Interviewer: The target is UPF0434 protein CMQ85_03870, from a Gammaproteobacteria bacterium: MNKNLLNMLVCPVTKSKLYYNKVSNELISLPARLAFKIKDDIPVMLESEARQIDHDEYEKFKELFLK

The starting antibody Fv, numbered sequentially along each chain, is: VH: QVQLQESGPGLVKPSETLSLTCTVSGGLISRGNYFWGWIRQPPGKGLEWIGSISSDGSTNYNPSLKSRVTISVDTSKNQFSLKMNSMTAADTAVYYCARQEFLINLKVPNRIVLLVAYWGQGTLVTVSS VL: QSALTQPPSVSGAPGQRVAISCTGSSANIGGGAFVHWYQQLPRTAPKLLIYGYDSRPSGVPDRFSGSQSGTSASLVITGLQPEDEADYFCQSNDRNGFALVFGTGTKVTVL

The two are predicted to dock like this:
Amino acid sequence: MNKNLLNMLVCPVTKSKLYYNKVSNELISLPARLAFKIKDDIPVMLESEARQIDHDEYEKFKELFLK
Amino acid sequence: QVQLQESGPGLVKPSETLSLTCTVSGGLISRGNYFWGWIRQPPGKGLEWIGSISSDGSTNYNPSLKSRVTISVDTSKNQFSLKMNSMTAADTAVYYCARQEFLINLKVPNRIVLLVAYWGQGTLVTVSS
Amino acid sequence: QSALTQPPSVSGAPGQRVAISCTGSSANIGGGAFVHWYQQLPRTAPKLLIYGYDSRPSGVPDRFSGSQSGTSASLVITGLQPEDEADYFCQSNDRNGFALVFGTGTKVTVL
């Protein structure tokens, strides 16, 4: 997986920066509160298939990615 | 939750210009990273992609139709439109507007993945004298 | 733009398995372009059924499955139901462009 290309991806909903969470193999959109899975090197950046991030998970991602 | 609705005339005379508008609700055209497209289907036949426009105004057209097609976006009205010149009977079809999803293959990044997750209901356009 | 080739029709009795082929070329399916599938019920707009060759959107039953190899793809319906009677279209894009390429369509008939 190309990490430089990963860092250039933007959320399809908000156009905001996405953060890669290695533990879950997901791309996190903090403004949209969505997580997109990566399947076969394709980030599945479909809003309807994205996982919702609850408040507790959102706060943890903020600490992890926005310090 | 995004909804798309086509509007425009159902009847067009030969040689005249078709003008269709797609009104988007439940989301903003200016927000997000999508292509807004037009696809048509002659009665009882298959689907033909006409073209698409991104929120920044970049267009892509089916090469076989490019000479007579214009797609535009009006972000202030949250609409995008199709104009197709020189209509003939062969252009009789149901016309769909669509939101096209764009995915990147991280292993082969110049290979674009395009699909349609949201379709309008379709509008029949008949070309007749 | 070349259409992807599908059989015009396939049929099966309820509970049976049917398969729909989708054949393209190196200009579309070949070289890594993924195939997607749409179900079109009578007098309705198409609906996304399979994306990324084998992934089901939420709400699509697991009796629908997809696969892709080389320049071809396949949609399989197991446990065929009367409500599966519809037209099915495959779709890819041209290898390096933004053009959608649809298949010719397959009518599935439930006997």

Designer: Every structure and binding outcome here is computed rather than measured.

Interviewer: Does heavy Ile104Trp weaken binding?

Designer: No, predicted binding looks about the same. This puts a large aromatic ring in CDR-H3, but neither design docks convincingly, so the start remains the running best.

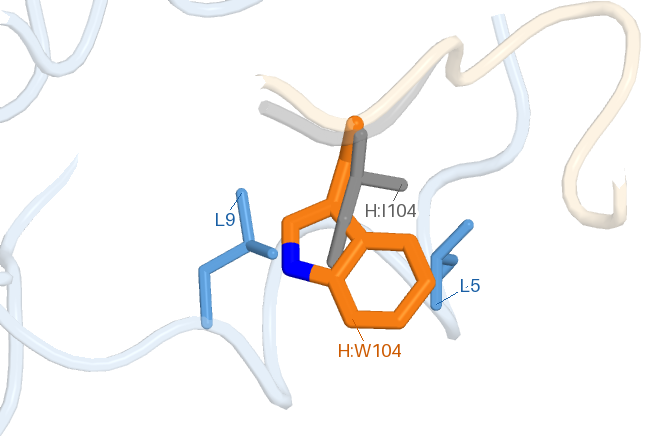
Heavy Ile104Trp with target Leu5 and Leu9, showing the old side chain in gray, the new in orange and the target in blue. These views use one predicted model apiece and draw its polar contacts as dashes; a bond that most other predictions lack is treated as absent in the text.

Interviewer: How does heavy Leu115Trp affect affinity?

Designer: Predicted affinity decreases, so leucine stays. The extra bulk may fit poorly in CDR-H3, though without a reliable pose that is a guess.

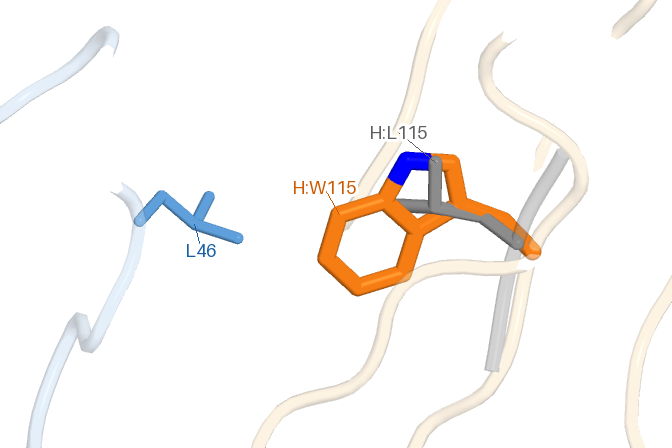
Heavy Leu115Trp with target Leu46, the old binder laid onto the new pose.

Interviewer: Suppose light Phe34Glu, Tyr51Phe and Ser55Arg are present together. Is this a poorer binder?

Designer: Yes, it is predicted to be poorer. CDR-L1 gains an acid, the framework loses a hydroxyl and CDR-L2 gains a positive charge. Docking stays uncertain, and no single edit can be blamed.

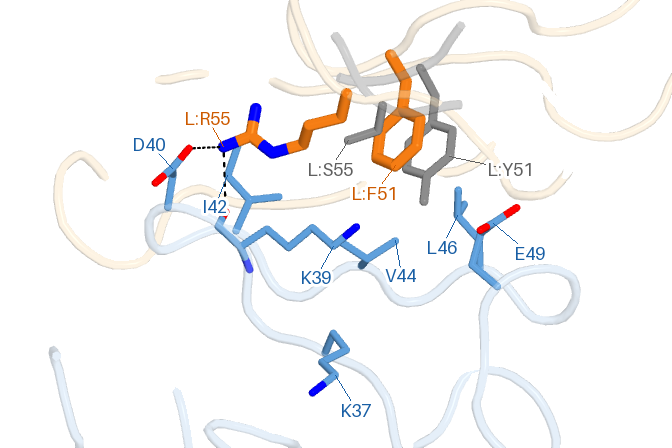
Light Tyr51Phe and Ser55Arg with target Lys37, Lys39, Val44, Leu46 and Glu49.

Interviewer: Following heavy Asn33Arg, how does the binder compare with the running best?

Designer: It is expected to bind comparably. A long, positive side chain in CDR-H1 leaves the pose unresolved, and the edit is not kept.

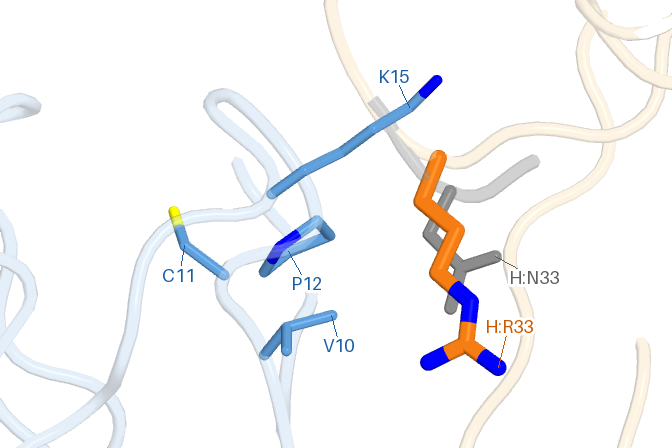
Heavy Asn33Arg with target Val10, Cys11, Pro12 and Lys15.

Interviewer: What's the likely effect of light Arg56Trp?

Designer: A predicted loss in binding. An aromatic ring replaces a charge in CDR-L2, but there are no trustworthy contacts to explain the result.

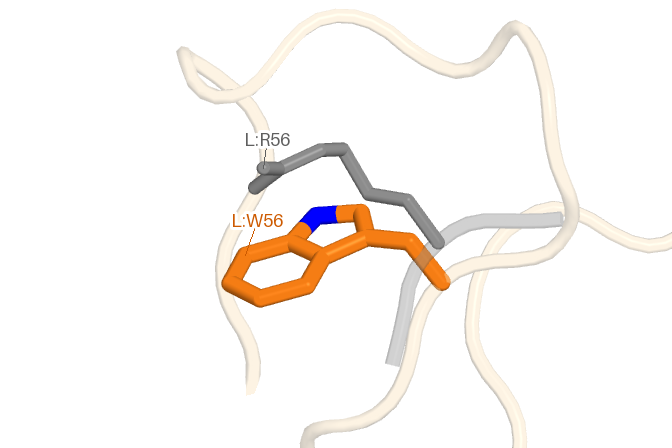
Light Arg56Trp, with no target residue close enough to be drawn.

Interviewer: Does the light Tyr51Thr variant lose affinity?

Designer: Yes, affinity is predicted to fall. Both variants that replace this framework tyrosine fare worse, hinting that it matters, although neither settles on the target.

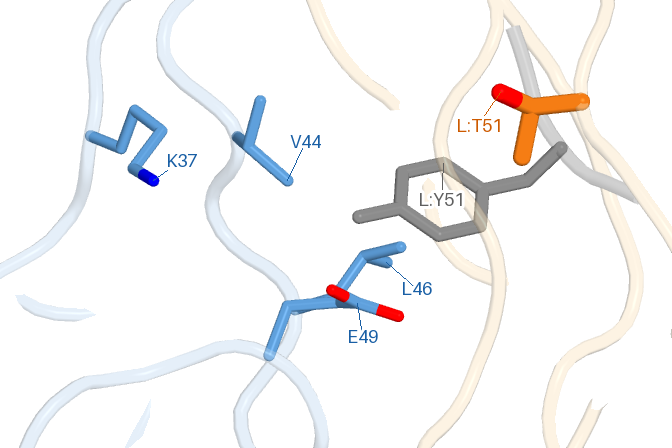
Light Tyr51Thr with target Lys37, Val44, Leu46 and Glu49.

Interviewer: Does light Asp54Asn weaken binding?

Designer: No, modelled binding looks essentially unaffected. Removing this CDR-L2 charge leaves the docking in doubt, and aspartate stays.

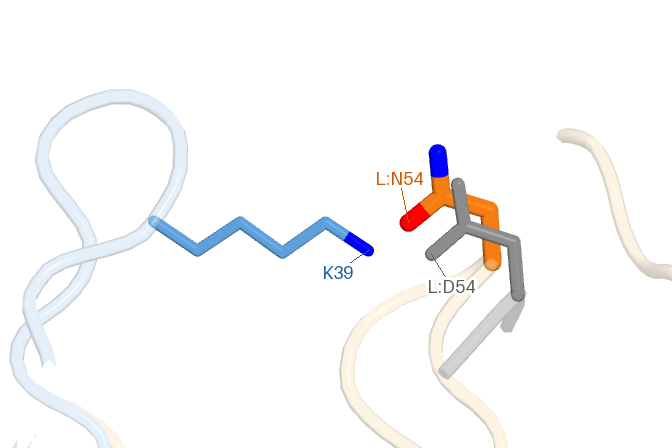
Light Asp54Asn with target Lys39.

Interviewer: What does heavy Leu106Thr do to affinity?

Designer: Computed affinity decreases. Threonine offers less nonpolar surface at this CDR-H3 position, but I have no dependable contacts to compare.

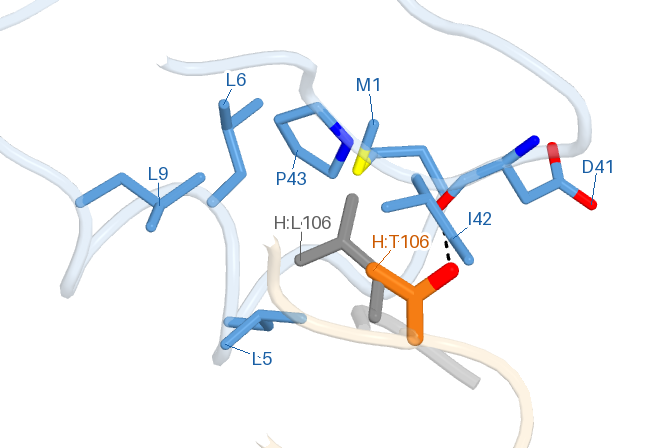
Heavy Leu106Thr with target Met1, Leu5, Leu9, Asp41 and Pro43.

Interviewer: Would heavy Leu106Asp make a poorer binder?

Designer: Yes, a poorer one in the prediction. The pose is still uncertain, but two smaller, polar replacements losing ground suggests a preference for a hydrophobic side chain. The start remains the running best.

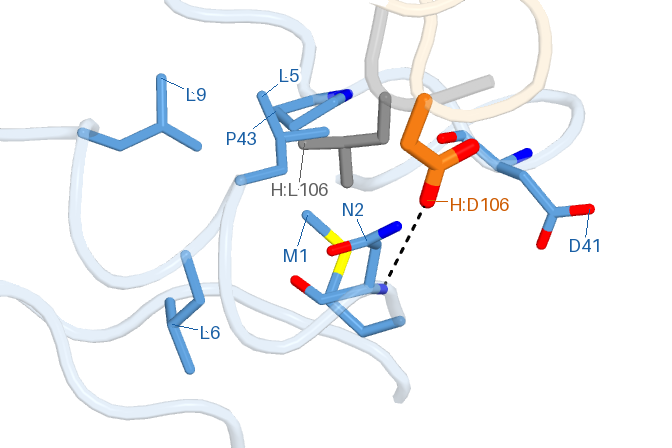
Heavy Leu106Asp with target Met1, Leu6, Leu9, Asp41 and Pro43.

Interviewer: How does heavy Phe102Tyr compare with the running best?

Designer: It is predicted to bind far better and becomes the running best. A well-defined pose now appears. In CDR-H3, heavy Tyr102 rests against target Met8, Pro12 and Met45, and its backbone hydrogen-bonds with that of Met45. The added hydroxyl bonds to the backbone of Met8, which plausibly helps fix the ring in place.

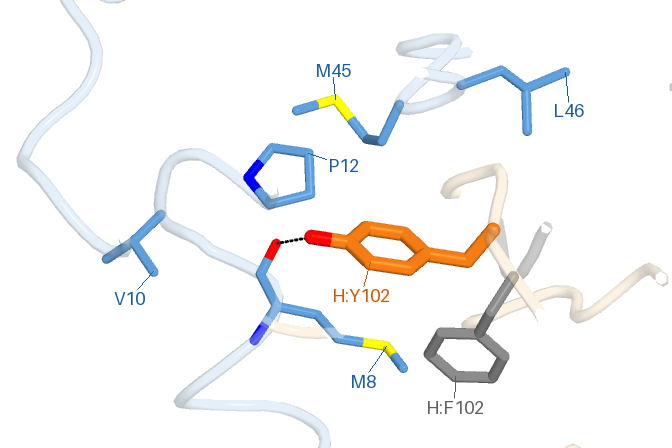
Heavy Phe102Tyr with target Met8, Pro12 and Met45.

Interviewer: What's the likely effect of heavy Tyr102Met?

Designer: A large predicted loss, so tyrosine stays. Methionine holds none of its contacts steadily. Heavy Tyr34 and Glu101 also lose hydrogen bonds to target Glu47, and new contacts with target Lys15, Met45 and Leu46 do not compensate. Hydrophobicity alone seems insufficient here.

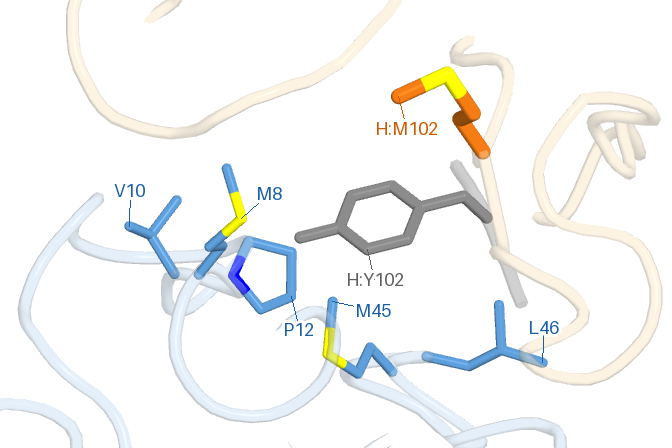
Heavy Tyr102Met with target Met8, Pro12 and Met45.

Interviewer: Does the heavy Asn33Thr variant lose affinity?

Designer: No, it gains a great deal of predicted affinity and becomes the running best. This CDR-H1 residue keeps its backbone bond with target Pro12, but gives up a hydrogen bond to Asn7 and packing on Asn7 and Pro12 to lie against Lys15. Next door, heavy Tyr34 trades its bond to the side chain of target Glu47 for bonds to the Met45 and Glu47 backbones, and packs against Glu47. Compact threonine may let the loop seat better, which arginine showed no sign of doing in the earlier background.

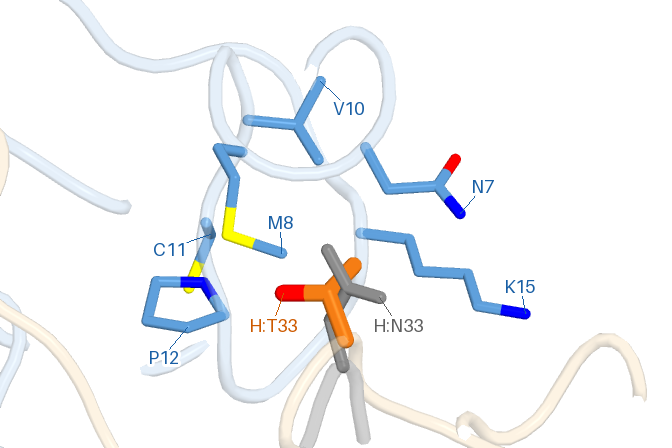
Heavy Asn33Thr with target Asn7, Pro12 and Lys15.

Interviewer: Does heavy Glu101Asp weaken binding?

Designer: Yes, in the prediction it does, so glutamate stays. Both CDR-H3 acids touch target Leu46 and hydrogen-bond to the Glu47 backbone. The shorter one even avoids a close approach to Glu47's negative charge, so the contacts don't explain the loss.

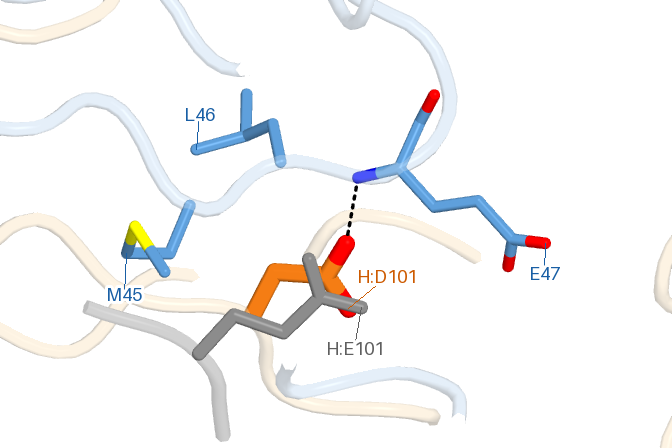
Heavy Glu101Asp with target Met45, Leu46 and Glu47.

Interviewer: How does heavy Asp56Gln affect affinity?

Designer: Predicted affinity decreases, and the edit is dropped. Neither residue at this CDR-H2 position touches the target consistently. Heavy Glu101 loses its packing on target Leu46, so the effect may be indirect.

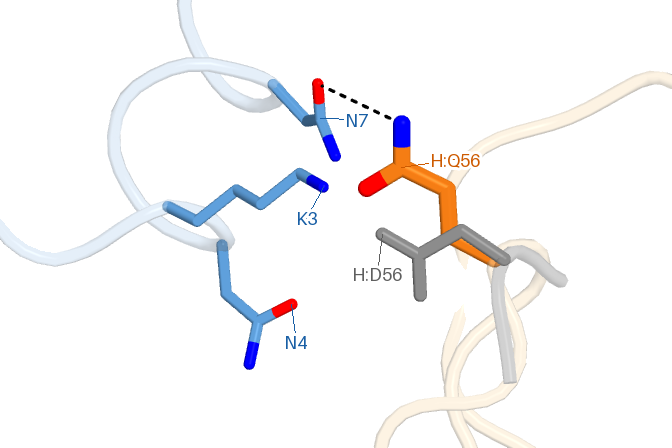
Heavy Asp56Gln with target Lys3, Asn4 and Asn7.

Interviewer: Suppose heavy Phe35His and Ile104Thr are combined with light Ser58Tyr. Is this a poorer binder?

Designer: Yes, it is predicted to be much poorer. Heavy Ile104 packs against target Pro43 and Met45 and shares a backbone bond with Pro43, whereas threonine only grazes that region. Heavy Tyr34 also loses its hold on target Met45 and Glu47, though some packing appears elsewhere. Heavy position 35 has no lasting contact either way, and light position 58 keeps its backbone bond to target Glu49. I suspect the lost isoleucine, but the edits are not separated.

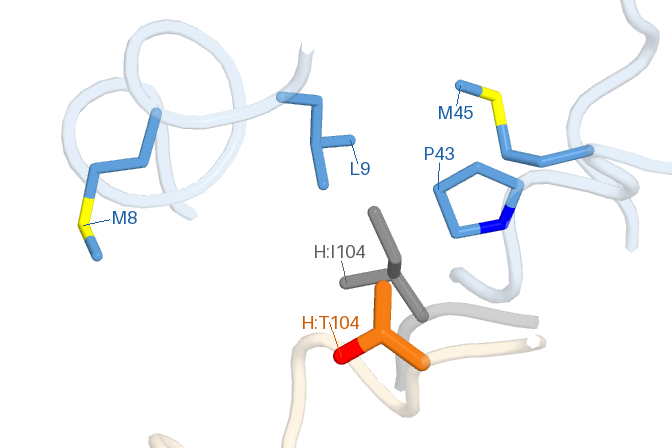
Heavy Ile104Thr with target Met8, Leu9, Pro43 and Met45.

Interviewer: Following heavy Lys107Arg, Leu115Ile and Tyr118Trp, how does the binder compare?

Designer: It is expected to bind far worse than the running best. Within CDR-H3, position 107 moves from target Asp41 to Asp40, packing there and bonding to its backbone. Position 115 still meets target Leu46, and position 118 loses a faint contact with Ser48. These modest shifts don't explain so large a drop or single out an edit.

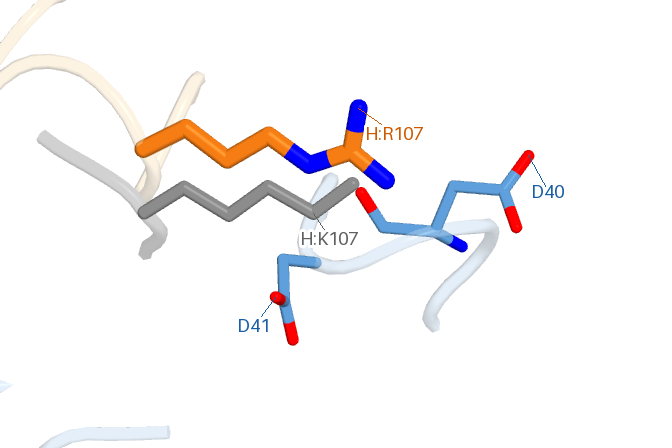
Heavy Lys107Arg with target Asp40 and Asp41.

Interviewer: What's the likely effect of light Phe34Leu, Ser55Ile and Ser58Asp?

Designer: A large predicted loss, and the pose becomes unreliable again. In the running best, light Phe34 lies against target Ile42, Ser55 hydrogen-bonds to Lys39, and the backbone of Ser58 bonds to Glu49. Isoleucine cannot replace serine's hydroxyl, and aspartate might repel Glu49, but any of the edits could be responsible.

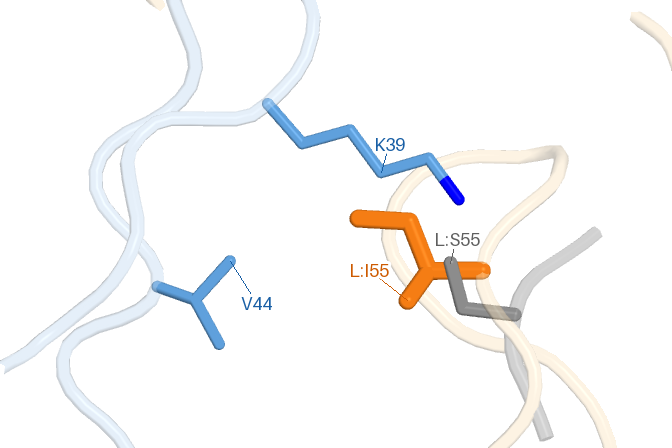
Light Ser55Ile with target Lys39 and Val44.

Interviewer: Does the variant with heavy Pro109Lys, heavy Asn110Gly and light Pro57Tyr lose affinity?

Designer: No, it gains predicted affinity, and all three edits are kept. In CDR-L2, proline only brushes target Glu49, while tyrosine packs against it and hydrogen-bonds to Ser48. In CDR-H3, lysine picks up a faint contact with target Leu5, and glycine keeps the one asparagine had. The tyrosine is the most visible explanation, though the heavy edits could contribute by loosening their loop.

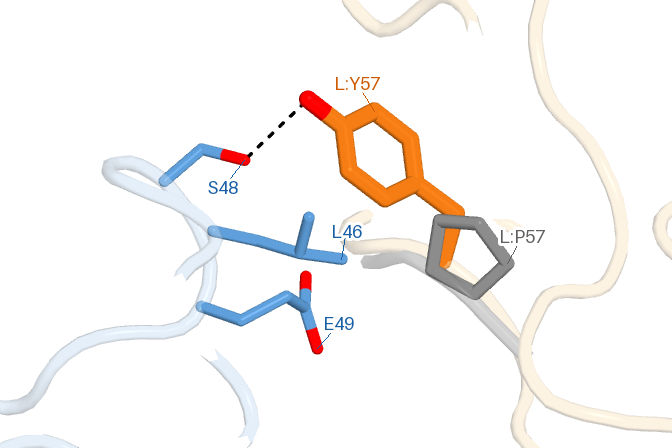
Light Pro57Tyr with target Leu46, Ser48 and Glu49.

Interviewer: Which design is best overall?

Designer: That one, carrying heavy Asn33Thr, Phe102Tyr, Pro109Lys and Asn110Gly with light Pro57Tyr. It has a well-defined pose and is predicted to bind far better than the start: VH: QVQLQESGPGLVKPSETLSLTCTVSGGLISRGTYFWGWIRQPPGKGLEWIGSISSDGSTNYNPSLKSRVTISVDTSKNQFSLKMNSMTAADTAVYYCARQEYLINLKVKGRIVLLVAYWGQGTLVTVSS VL: QSALTQPPSVSGAPGQRVAISCTGSSANIGGGAFVHWYQQLPRTAPKLLIYGYDSRYSGVPDRFSGSQSGTSASLVITGLQPEDEADYFCQSNDRNGFALVFGTGTKVTVL

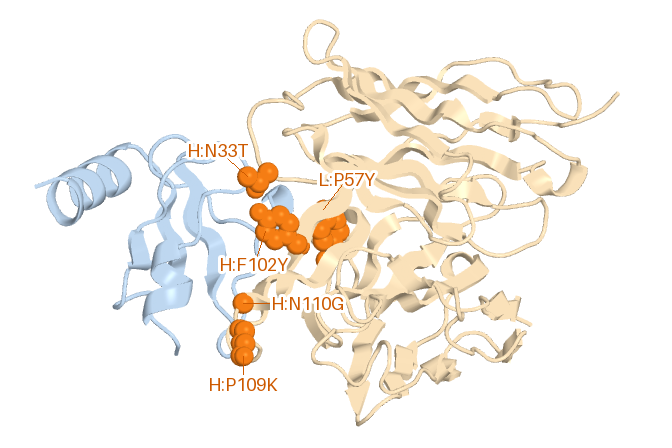
The whole final complex, with the target pale blue, the binder pale orange and side chains that differ from the start as orange spheres.

Interviewer: What does this target want from a binder?

Designer: The predictions favor a CDR-H3 lying along the target loop from Asp41 to Leu46, with backbone bonds from heavy Tyr102, Ile104 and Leu106 to target Met45, Pro43 and Asp41. Position 102 favors tyrosine, packed against target Pro12 and Met45. Hydrophobic heavy Leu103, Ile104, Leu106 and Leu115 cover the nonpolar surface, including target Leu9, Ile42, Pro43, Val44 and Leu46.

Around that core, they favor compact heavy Thr33 by target Pro12 and Lys15, with heavy Tyr34 and Glu101 bonding to the target backbone and heavy Arg99 forming a salt bridge with Glu47. Light Tyr51 and Tyr57 supply rings and hydrogen bonds around target Glu49, while light Asp54 and Ser55 engage Lys39. Several of these roles rest on the modelled interface alone.

They disfavor methionine or phenylalanine at heavy 102, a shorter acid at heavy 101 and glutamine at heavy 56. More tentatively, since those poses are uncertain, they argue against small polar residues at heavy 106, tryptophan at heavy 115 or light 56, and replacing light Tyr51.